# Nanobody variants against a bacterial GNAT acetyltransferase domain

The target is a bacterial acetyltransferase (GNAT) domain-containing protein.

Target sequence: MQYWPLFEKDSEVFVGCCGLRPYSPEEEIYELGFHLTRDYWGKGYAMEAARAVIDYAFGELKVKALFARHHPDNEVSRHMLSKLGFEYVRDERYEPTGLMHPSYLLKKE

Starting nanobody, numbered sequentially: EVQVVESGGGLVQPGGSLRLSCAASGFTFSGPGQGVGWYRQAPGNQHERVAIIYSDGSTDYPDSVKGRFTISRDNAKNTGYLQMNSLKSEDTAVYYCATLLVLPHVYMPGYWGQGTQVTVSS

Co-folded model of the target and the binder:
Amino acid sequence: MQYWPLFEKDSEVFVGCCGLRPYSPEEEIYELGFHLTRDYWGKGYAMEAARAVIDYAFGELKVKALFARHHPDNEVSRHMLSKLGFEYVRDERYEPTGLMHPSYLLKKE
Amino acid sequence: EVQVVESGGGLVQPGGSLRLSCAASGFTFSGPGQGVGWYRQAPGNQHERVAIIYSDGSTDYPDSVKGRFTISRDNAKNTGYLQMNSLKSEDTAVYYCATLLVLPHVYMPGYWGQGTQVTVSS
Repeated sequence: MQYWPLFEKDSEVFVGCCGLRPYSPEEEIYELGFHLTRDYWGKGYAMEAARAVIDYAFGELKVKALFARHHPDNEVSRHMLSKLGFEYVRDERYEPTGLMHPSYLLKKE
Repeated sequence: EVQVVESGGGLVQPGGSLRLSCAASGFTFSGPGQGVGWYRQAPGNQHERVAIIYSDGSTDYPDSVKGRFTISRDNAKNTGYLQMNSLKSEDTAVYYCATLLVLPHVYMPGYWGQGTQVTVSS
């Protein structure tokens, strides 16, 4: 699946990545993910990238929905997903952490 | 599906000129927040950005090519161009065109073509 590197425009510095990976390809549902290097948190870059990837996913890839999840302690991601229009659906266990991660869907429209 | 095809490479003497073309399908260079970048890679080296043109028409070049290379685009043909003048042997590389999504503070390089070889040799 596709993850895009993010660069800060003026400095050309790598600041993170944002992209899509399979969640349920048969249902045309893909998972949105993003990660910034620590020095670039709090600048709105993840929000900019996520909005663009969402638009690409629905407009060009024609996915039916996007899935997202975050570490249960990550309030920043929770607030971002809410602002992006994601709706909470359930907690799911995420194998790498062993924790129940809040999980969300964003449907087209 | 996005596809990008570079063309226009070749063998040229030092001081010569070449014009590279970048044809895209499934991606519109004139779209909001969209742009095109040219990159090159010589054997054993990392990719180097040699030109970028943003959706607003502004451009940026590294010092190594500034004044010699000019990036442009033709939105009606959905094609990007790189005019390379005063070519030097150190410009020898495979040149790649990349689609870009340009946002207010960040940009994301997306799709690359297979590249076109430029060789500057006597």

All structures and binding effects described here are computed, and none has been measured.

## Round 1

Q: Tyr111, in the binder's CDR3 loop, lies against the target's helical Tyr56 and hydrogen-bonds to it. What does the swap Y111M do?

A: Predicted binding is about the same, so the starting design remains the baseline. Met111 gives up Tyr56 and only grazes target Gln2, suggesting that the tyrosine pairing contributes little.

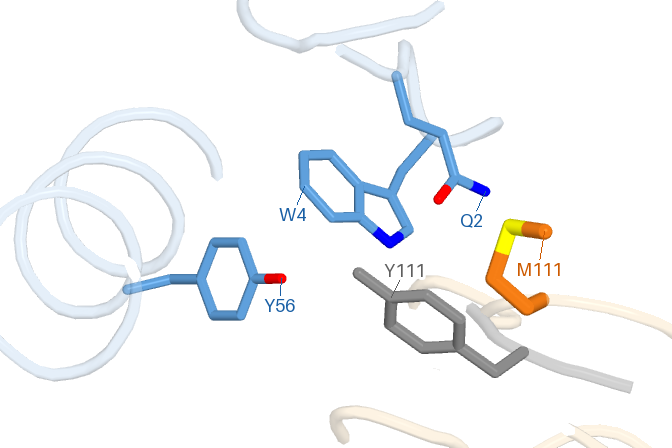
Y111M near target Gln2, Trp4 and Tyr56, with the old side chain gray, the new one orange and target residues blue. In every panel, a dashed line is a polar contact in that particular model; the discussion ignores those that don't recur across predictions.

## Round 2

Q: His105 in CDR3 touches target Tyr45 and Glu48, hydrogen-bonds to Glu48, and pairs backbone to backbone with Lys9. How does H105S fare?

A: It ranks level with the baseline and is not kept. Serine loses some packing against Glu48 but preserves the hydrogen bonds and the Tyr45 contact, so the ring appears dispensable.

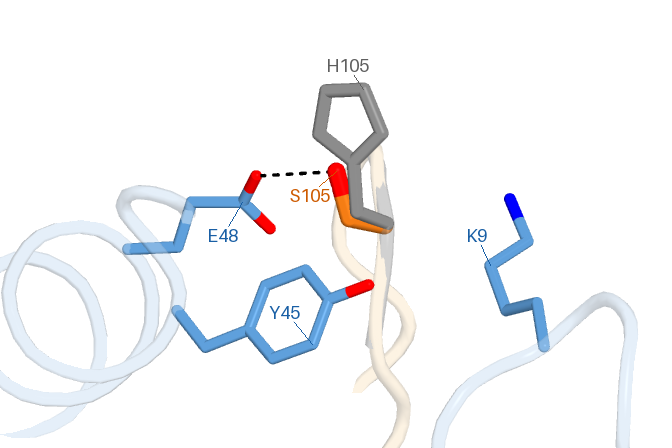
H105S beside target Lys9, Tyr45 and Glu48.

## Round 3

Q: The binder's neighboring Pro104 rests on target Glu48. What follows from P104N?

A: The ranking hardly moves, and proline stays. A backbone hydrogen bond to Glu48 replaces the packing, perhaps an even trade.

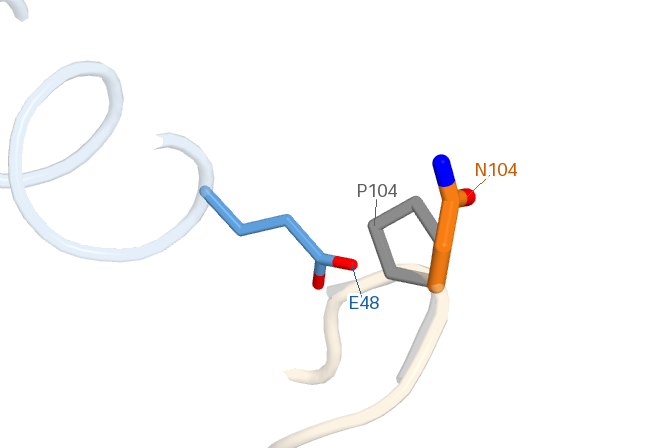
P104N next to target Glu48.

## Round 4

Q: Val106 in CDR3 sits against the target's Phe7 and Tyr45 rings. What happens when V106G removes its side chain?

A: Predicted binding is far stronger, and this becomes the baseline. Gly106 only brushes target Leu6 through Lys9 and Glu48, but its neighbors shift. Binder Leu103 trades target Ala52 for Leu6 and Ala49, binder Leu101 gains Tyr56, and binder Met108 loses Val53. Glycine's small size and backbone freedom may let the whole loop settle more favorably.

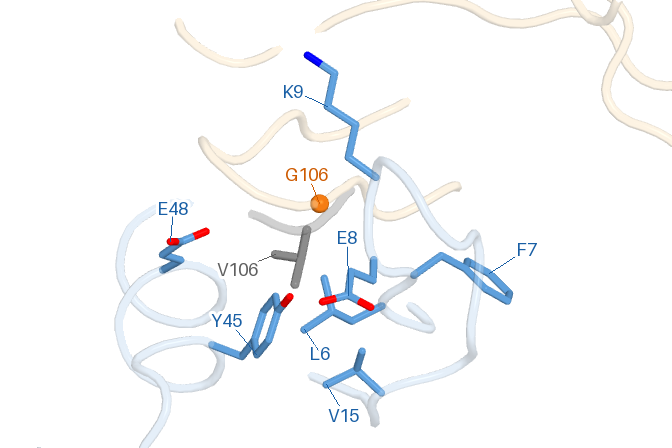
V106G among target Leu6, Phe7, Lys9, Tyr45 and Glu48.

## Round 5

Q: Binder Leu103 now contacts target Leu6, Glu48 and Ala49, while Gly106 skims the strand around Phe7. What do L103S and G106R do together?

A: The pair scores far below the baseline and is dropped. The model cannot place this binder reliably. Lost hydrophobic packing, crowding by arginine, or both could be responsible.

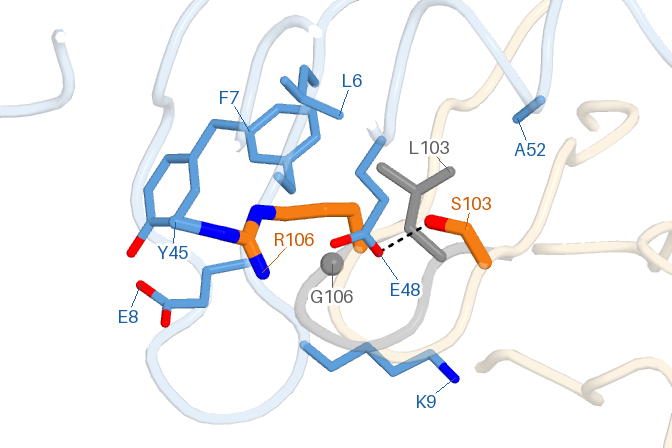
L103S and G106R with target Leu6, Phe7, Tyr45, Glu48 and Ala52.

## Round 6

Q: Pro32 in the binder's CDR1 has no consistent contact with the target. Does P32R change anything?

A: The swap is predicted to improve binding and is carried forward. Arg32 forms a salt bridge with Asp55 on the target's helix, so a long, positive side chain probably helps by reaching this acidic surface.

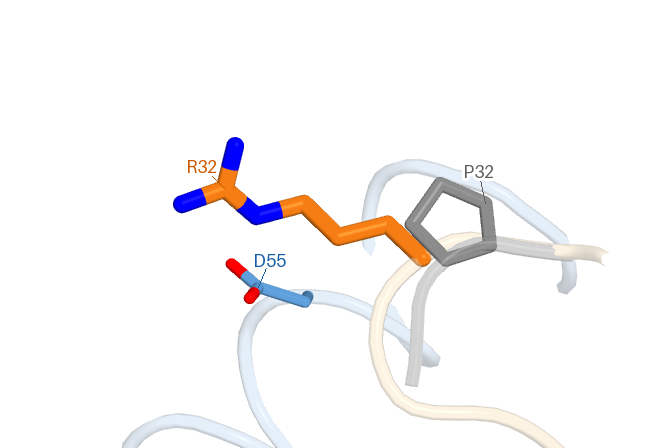
P32R and target Asp55.

## Round 7

Q: Met108 in CDR3 nestles among target Trp4, Pro5, Leu6 and Ala49, between strand and helix. How does M108Y compare?

A: It is a far poorer predicted binder, so methionine stays. No dependable bound arrangement emerges. A rigid ring with a polar hydroxyl may not fit where the flexible, nonpolar methionine does.

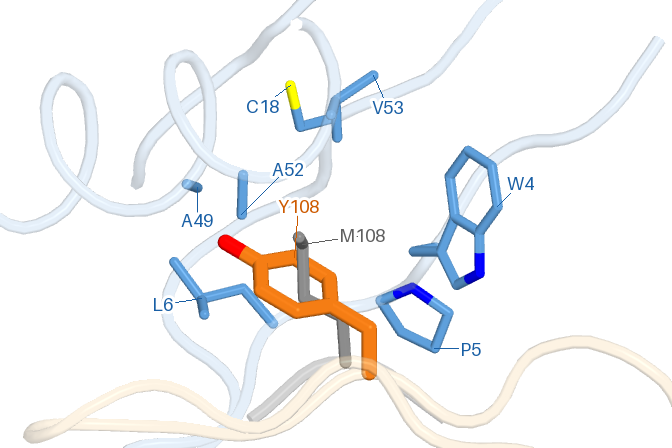
M108Y amid target Trp4, Pro5, Leu6 and Ala49.

## Round 8

Q: With binder Met108 still touching those same target residues, what is the effect of M108I?

A: This variant ranks far lower and is set aside. Ile108 holds target Trp4 and Leu6 but loses Pro5 and Ala49. Binder Arg32 also loses its salt bridge, although binder Tyr107 gains target Glu12 and Tyr111 gains Trp4. Taken with the tyrosine result, this suggests that the site favors a long, unbranched chain.

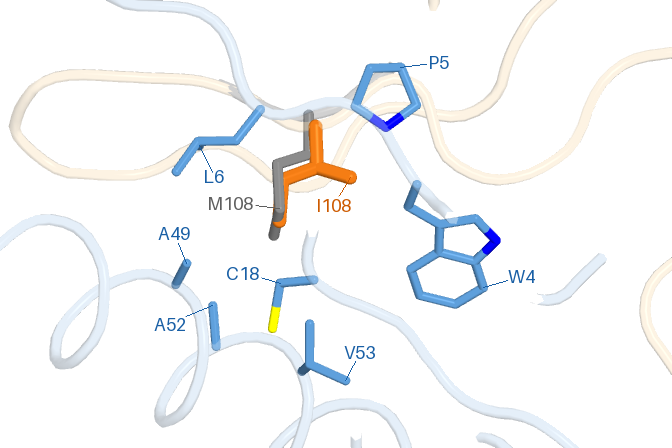
M108I with target Trp4, Pro5, Leu6 and Ala49.

## Round 9

Q: Pro109 in CDR3 leans on the target strand at Pro5 and Phe7. What comes of P109I?

A: Predicted binding is far weaker, and proline is retained. The complex is too uncertain for its contacts to be read. Proline's restricted backbone may help hold the loop in shape.

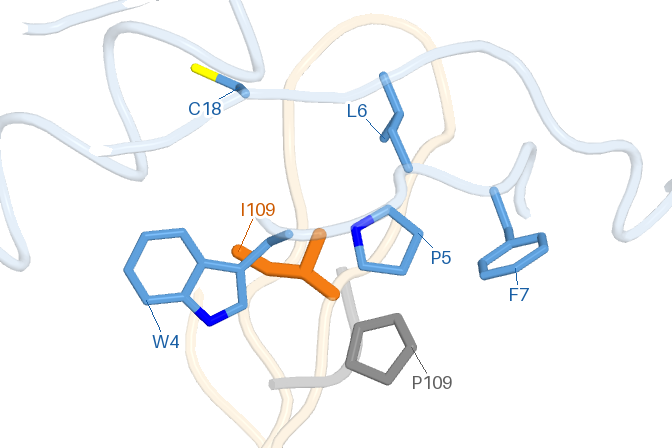
P109I laid onto the earlier design's pose, near target Trp4, Pro5 and Phe7.

## Round 10

Q: Tyr107 in CDR3 makes a backbone hydrogen bond with target Phe7 and lies along Phe7 and Lys9. What if Y107F removes its hydroxyl?

A: The variant scores below the baseline, so tyrosine stays. Phe107 keeps those contacts and adds target Glu12, while binder Tyr111 gains a hydrogen bond to Gln2. The contacts do not explain the decline.

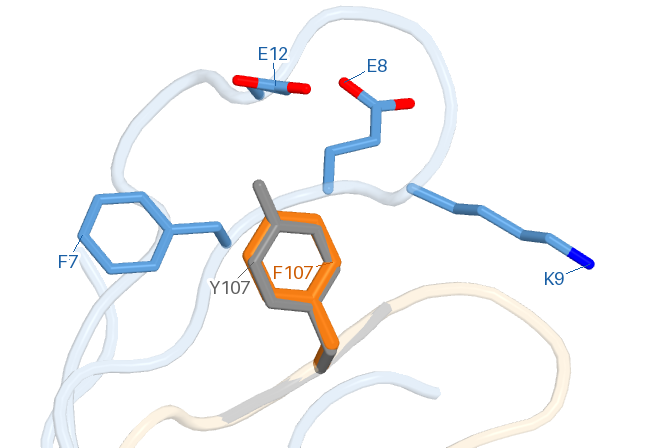
Y107F alongside target Phe7, Glu8, Lys9 and Glu12.

## Round 11

Q: In CDR1, Gly33 has no lasting target contact and Gln34 touches target Glu60. How do G33Y and Q34R fare together?

A: They give a better predicted binder, which becomes the baseline. Tyr33 covers target Arg51, Ala52 and Asp55. Arg34 makes salt bridges to Asp55 and Glu60, while binder Arg32 loses its bridge to Asp55. Added packing and charge pairing are both plausible causes, and neither swap can be credited alone.

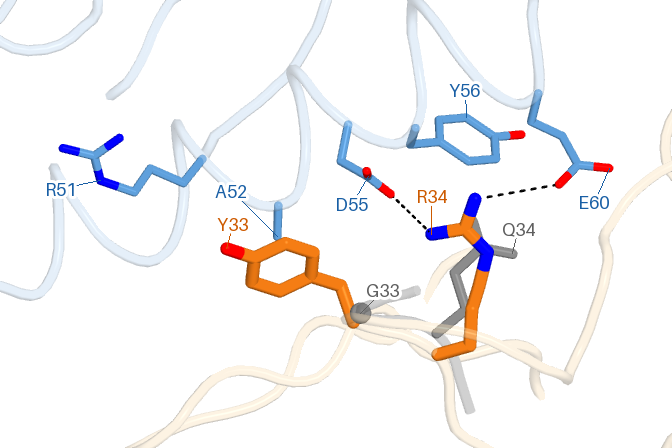
G33Y and Q34R by target Arg51, Ala52, Asp55 and Glu60.

## Round 12

Q: Leu101 in CDR3 meets target Trp4, Val53 and Tyr56. What does L101Q do?

A: It is predicted to impair binding greatly and is discarded. Gln101 makes only glancing contact with those residues and Ala52. Binder Leu103 loses target Leu6, though Arg34 adds packing against Glu60. A polar amide probably suits this hydrophobic patch poorly.

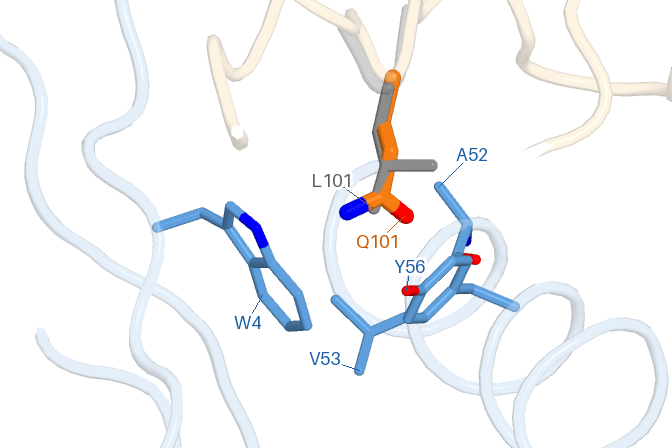
L101Q facing target Trp4, Ala52, Val53 and Tyr56.

## Round 13

Q: Binder Gly106 lightly touches the target strand, and Tyr107 lies over Phe7 and Lys9. Where does G106L with Y107A rank?

A: Far below the baseline, and neither swap is kept. Leu106 contacts target Tyr45 and Glu48, while Ala107 retains only the backbone bond to Phe7. Among other shifts, binder Leu103 leaves Leu6 and Ala49 for Ala52 and a backbone bond to Lys9. Either the displaced loop or the missing ring could be costly.

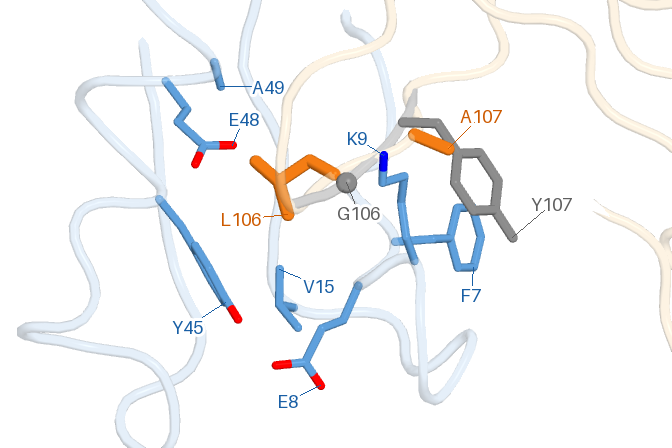
G106L and Y107A near target Phe7, Lys9, Tyr45 and Glu48.

## Round 14

Q: In the baseline carrying Tyr33 and Arg34, binder Met108 still contacts target Trp4, Pro5, Leu6 and Ala49. What does M108Y do in this setting?

A: Predicted binding is again far weaker, and methionine remains. The binder has no reliable placement, so the CDR1 swaps apparently cannot offset a poor fit here.

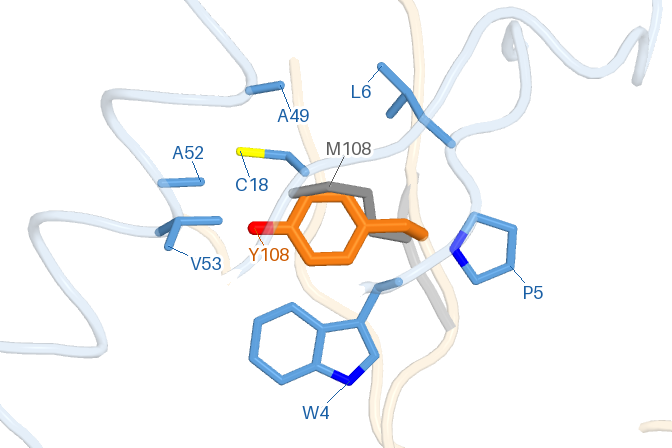
M108Y surrounded by target Trp4, Pro5, Leu6 and Ala49.

## Round 15

Q: Binder Leu101 rests against target Trp4, Val53 and Tyr56. How about L101M?

A: It ranks lower, though by less than glutamine did, and leucine stays. Met101 keeps these partners and adds Ala52, and binder Tyr111 gains Gln2, but binder Leu103 again loses target Leu6. Hydrophobicity seems to matter here, with leucine's shape perhaps also supporting the nearby packing.

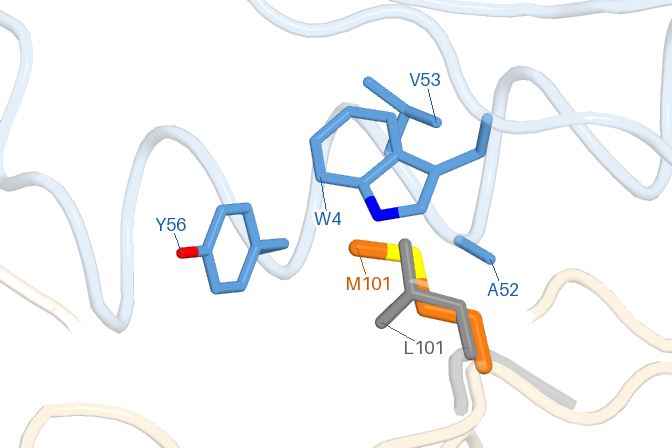
L101M against target Trp4, Ala52, Val53 and Tyr56.

## Round 16

Q: Binder Gly106 grazes target Leu6 through Lys9 and Glu48. What happens with G106V?

A: The result is a far poorer predicted binder, so glycine is kept. Val106 presses against target Leu6, Phe7, Tyr45 and Glu48. Binder Leu103 exchanges Leu6 for Ala52 and a backbone bond to Lys9, and target Val53 passes from binder Leu101 to Met108. This largely reverses round 4, suggesting that a side chain here gains contacts at the expense of the loop's overall fit.

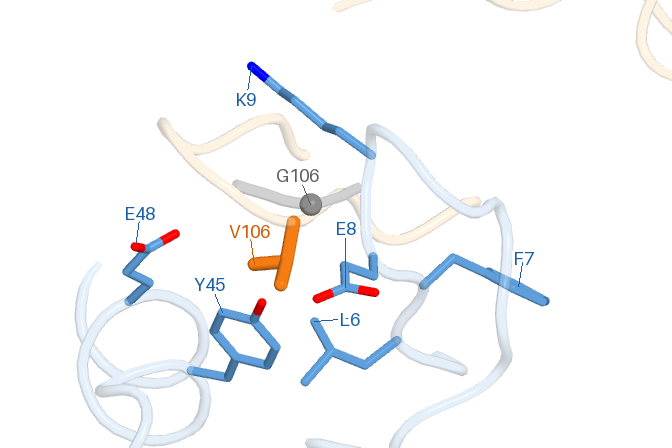
G106V beside target Leu6, Phe7, Tyr45 and Glu48.

## What this target wants from a binder

The best design comes from round 11. It carries P32R, G33Y, Q34R and V106G, ranks far higher than the start, and has a confidently predicted interface.

Final sequence: EVQVVESGGGLVQPGGSLRLSCAASGFTFSGRYRGVGWYRQAPGNQHERVAIIYSDGSTDYPDSVKGRFTISRDNAKNTGYLQMNSLKSEDTAVYYCATLLVLPHGYMPGYWGQGTQVTVSS

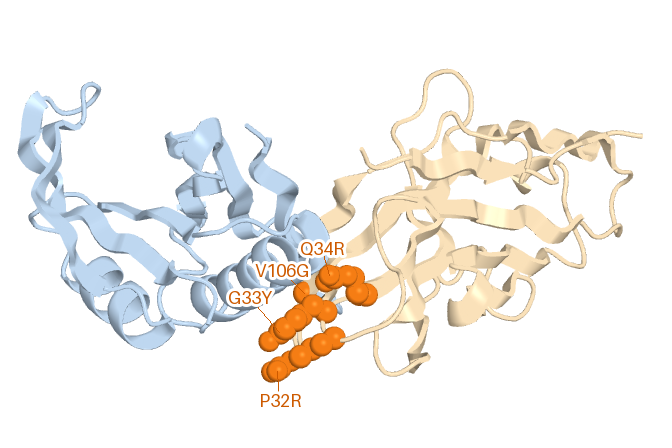
The whole final complex, with the target pale blue, the binder pale orange and side chains that differ from the start as orange spheres.

The predictions favor a CDR3 that fits nonpolar side chains between the target's Trp4 to Phe7 strand and its helix at Ala49, Val53 and Tyr56. On the binder, that means leucine at 101, methionine at 108, proline at 109 and probably leucine at 103, which was changed only in a pair. Glycine is preferred at 106 and tyrosine at 107, with the backbones of 105 and 107 bonding to target Lys9 and Phe7. Positions 104, 105 and 111 each tolerate the one swap tried.

In CDR1, the predictions favor arginine within reach of the target's acidic Asp55 and Glu60, accompanied by tyrosine at 33. They disfavor added bulk at 106, tyrosine or isoleucine at 108, isoleucine at 109, loss of the hydroxyl at 107, and methionine or especially polar glutamine at 101.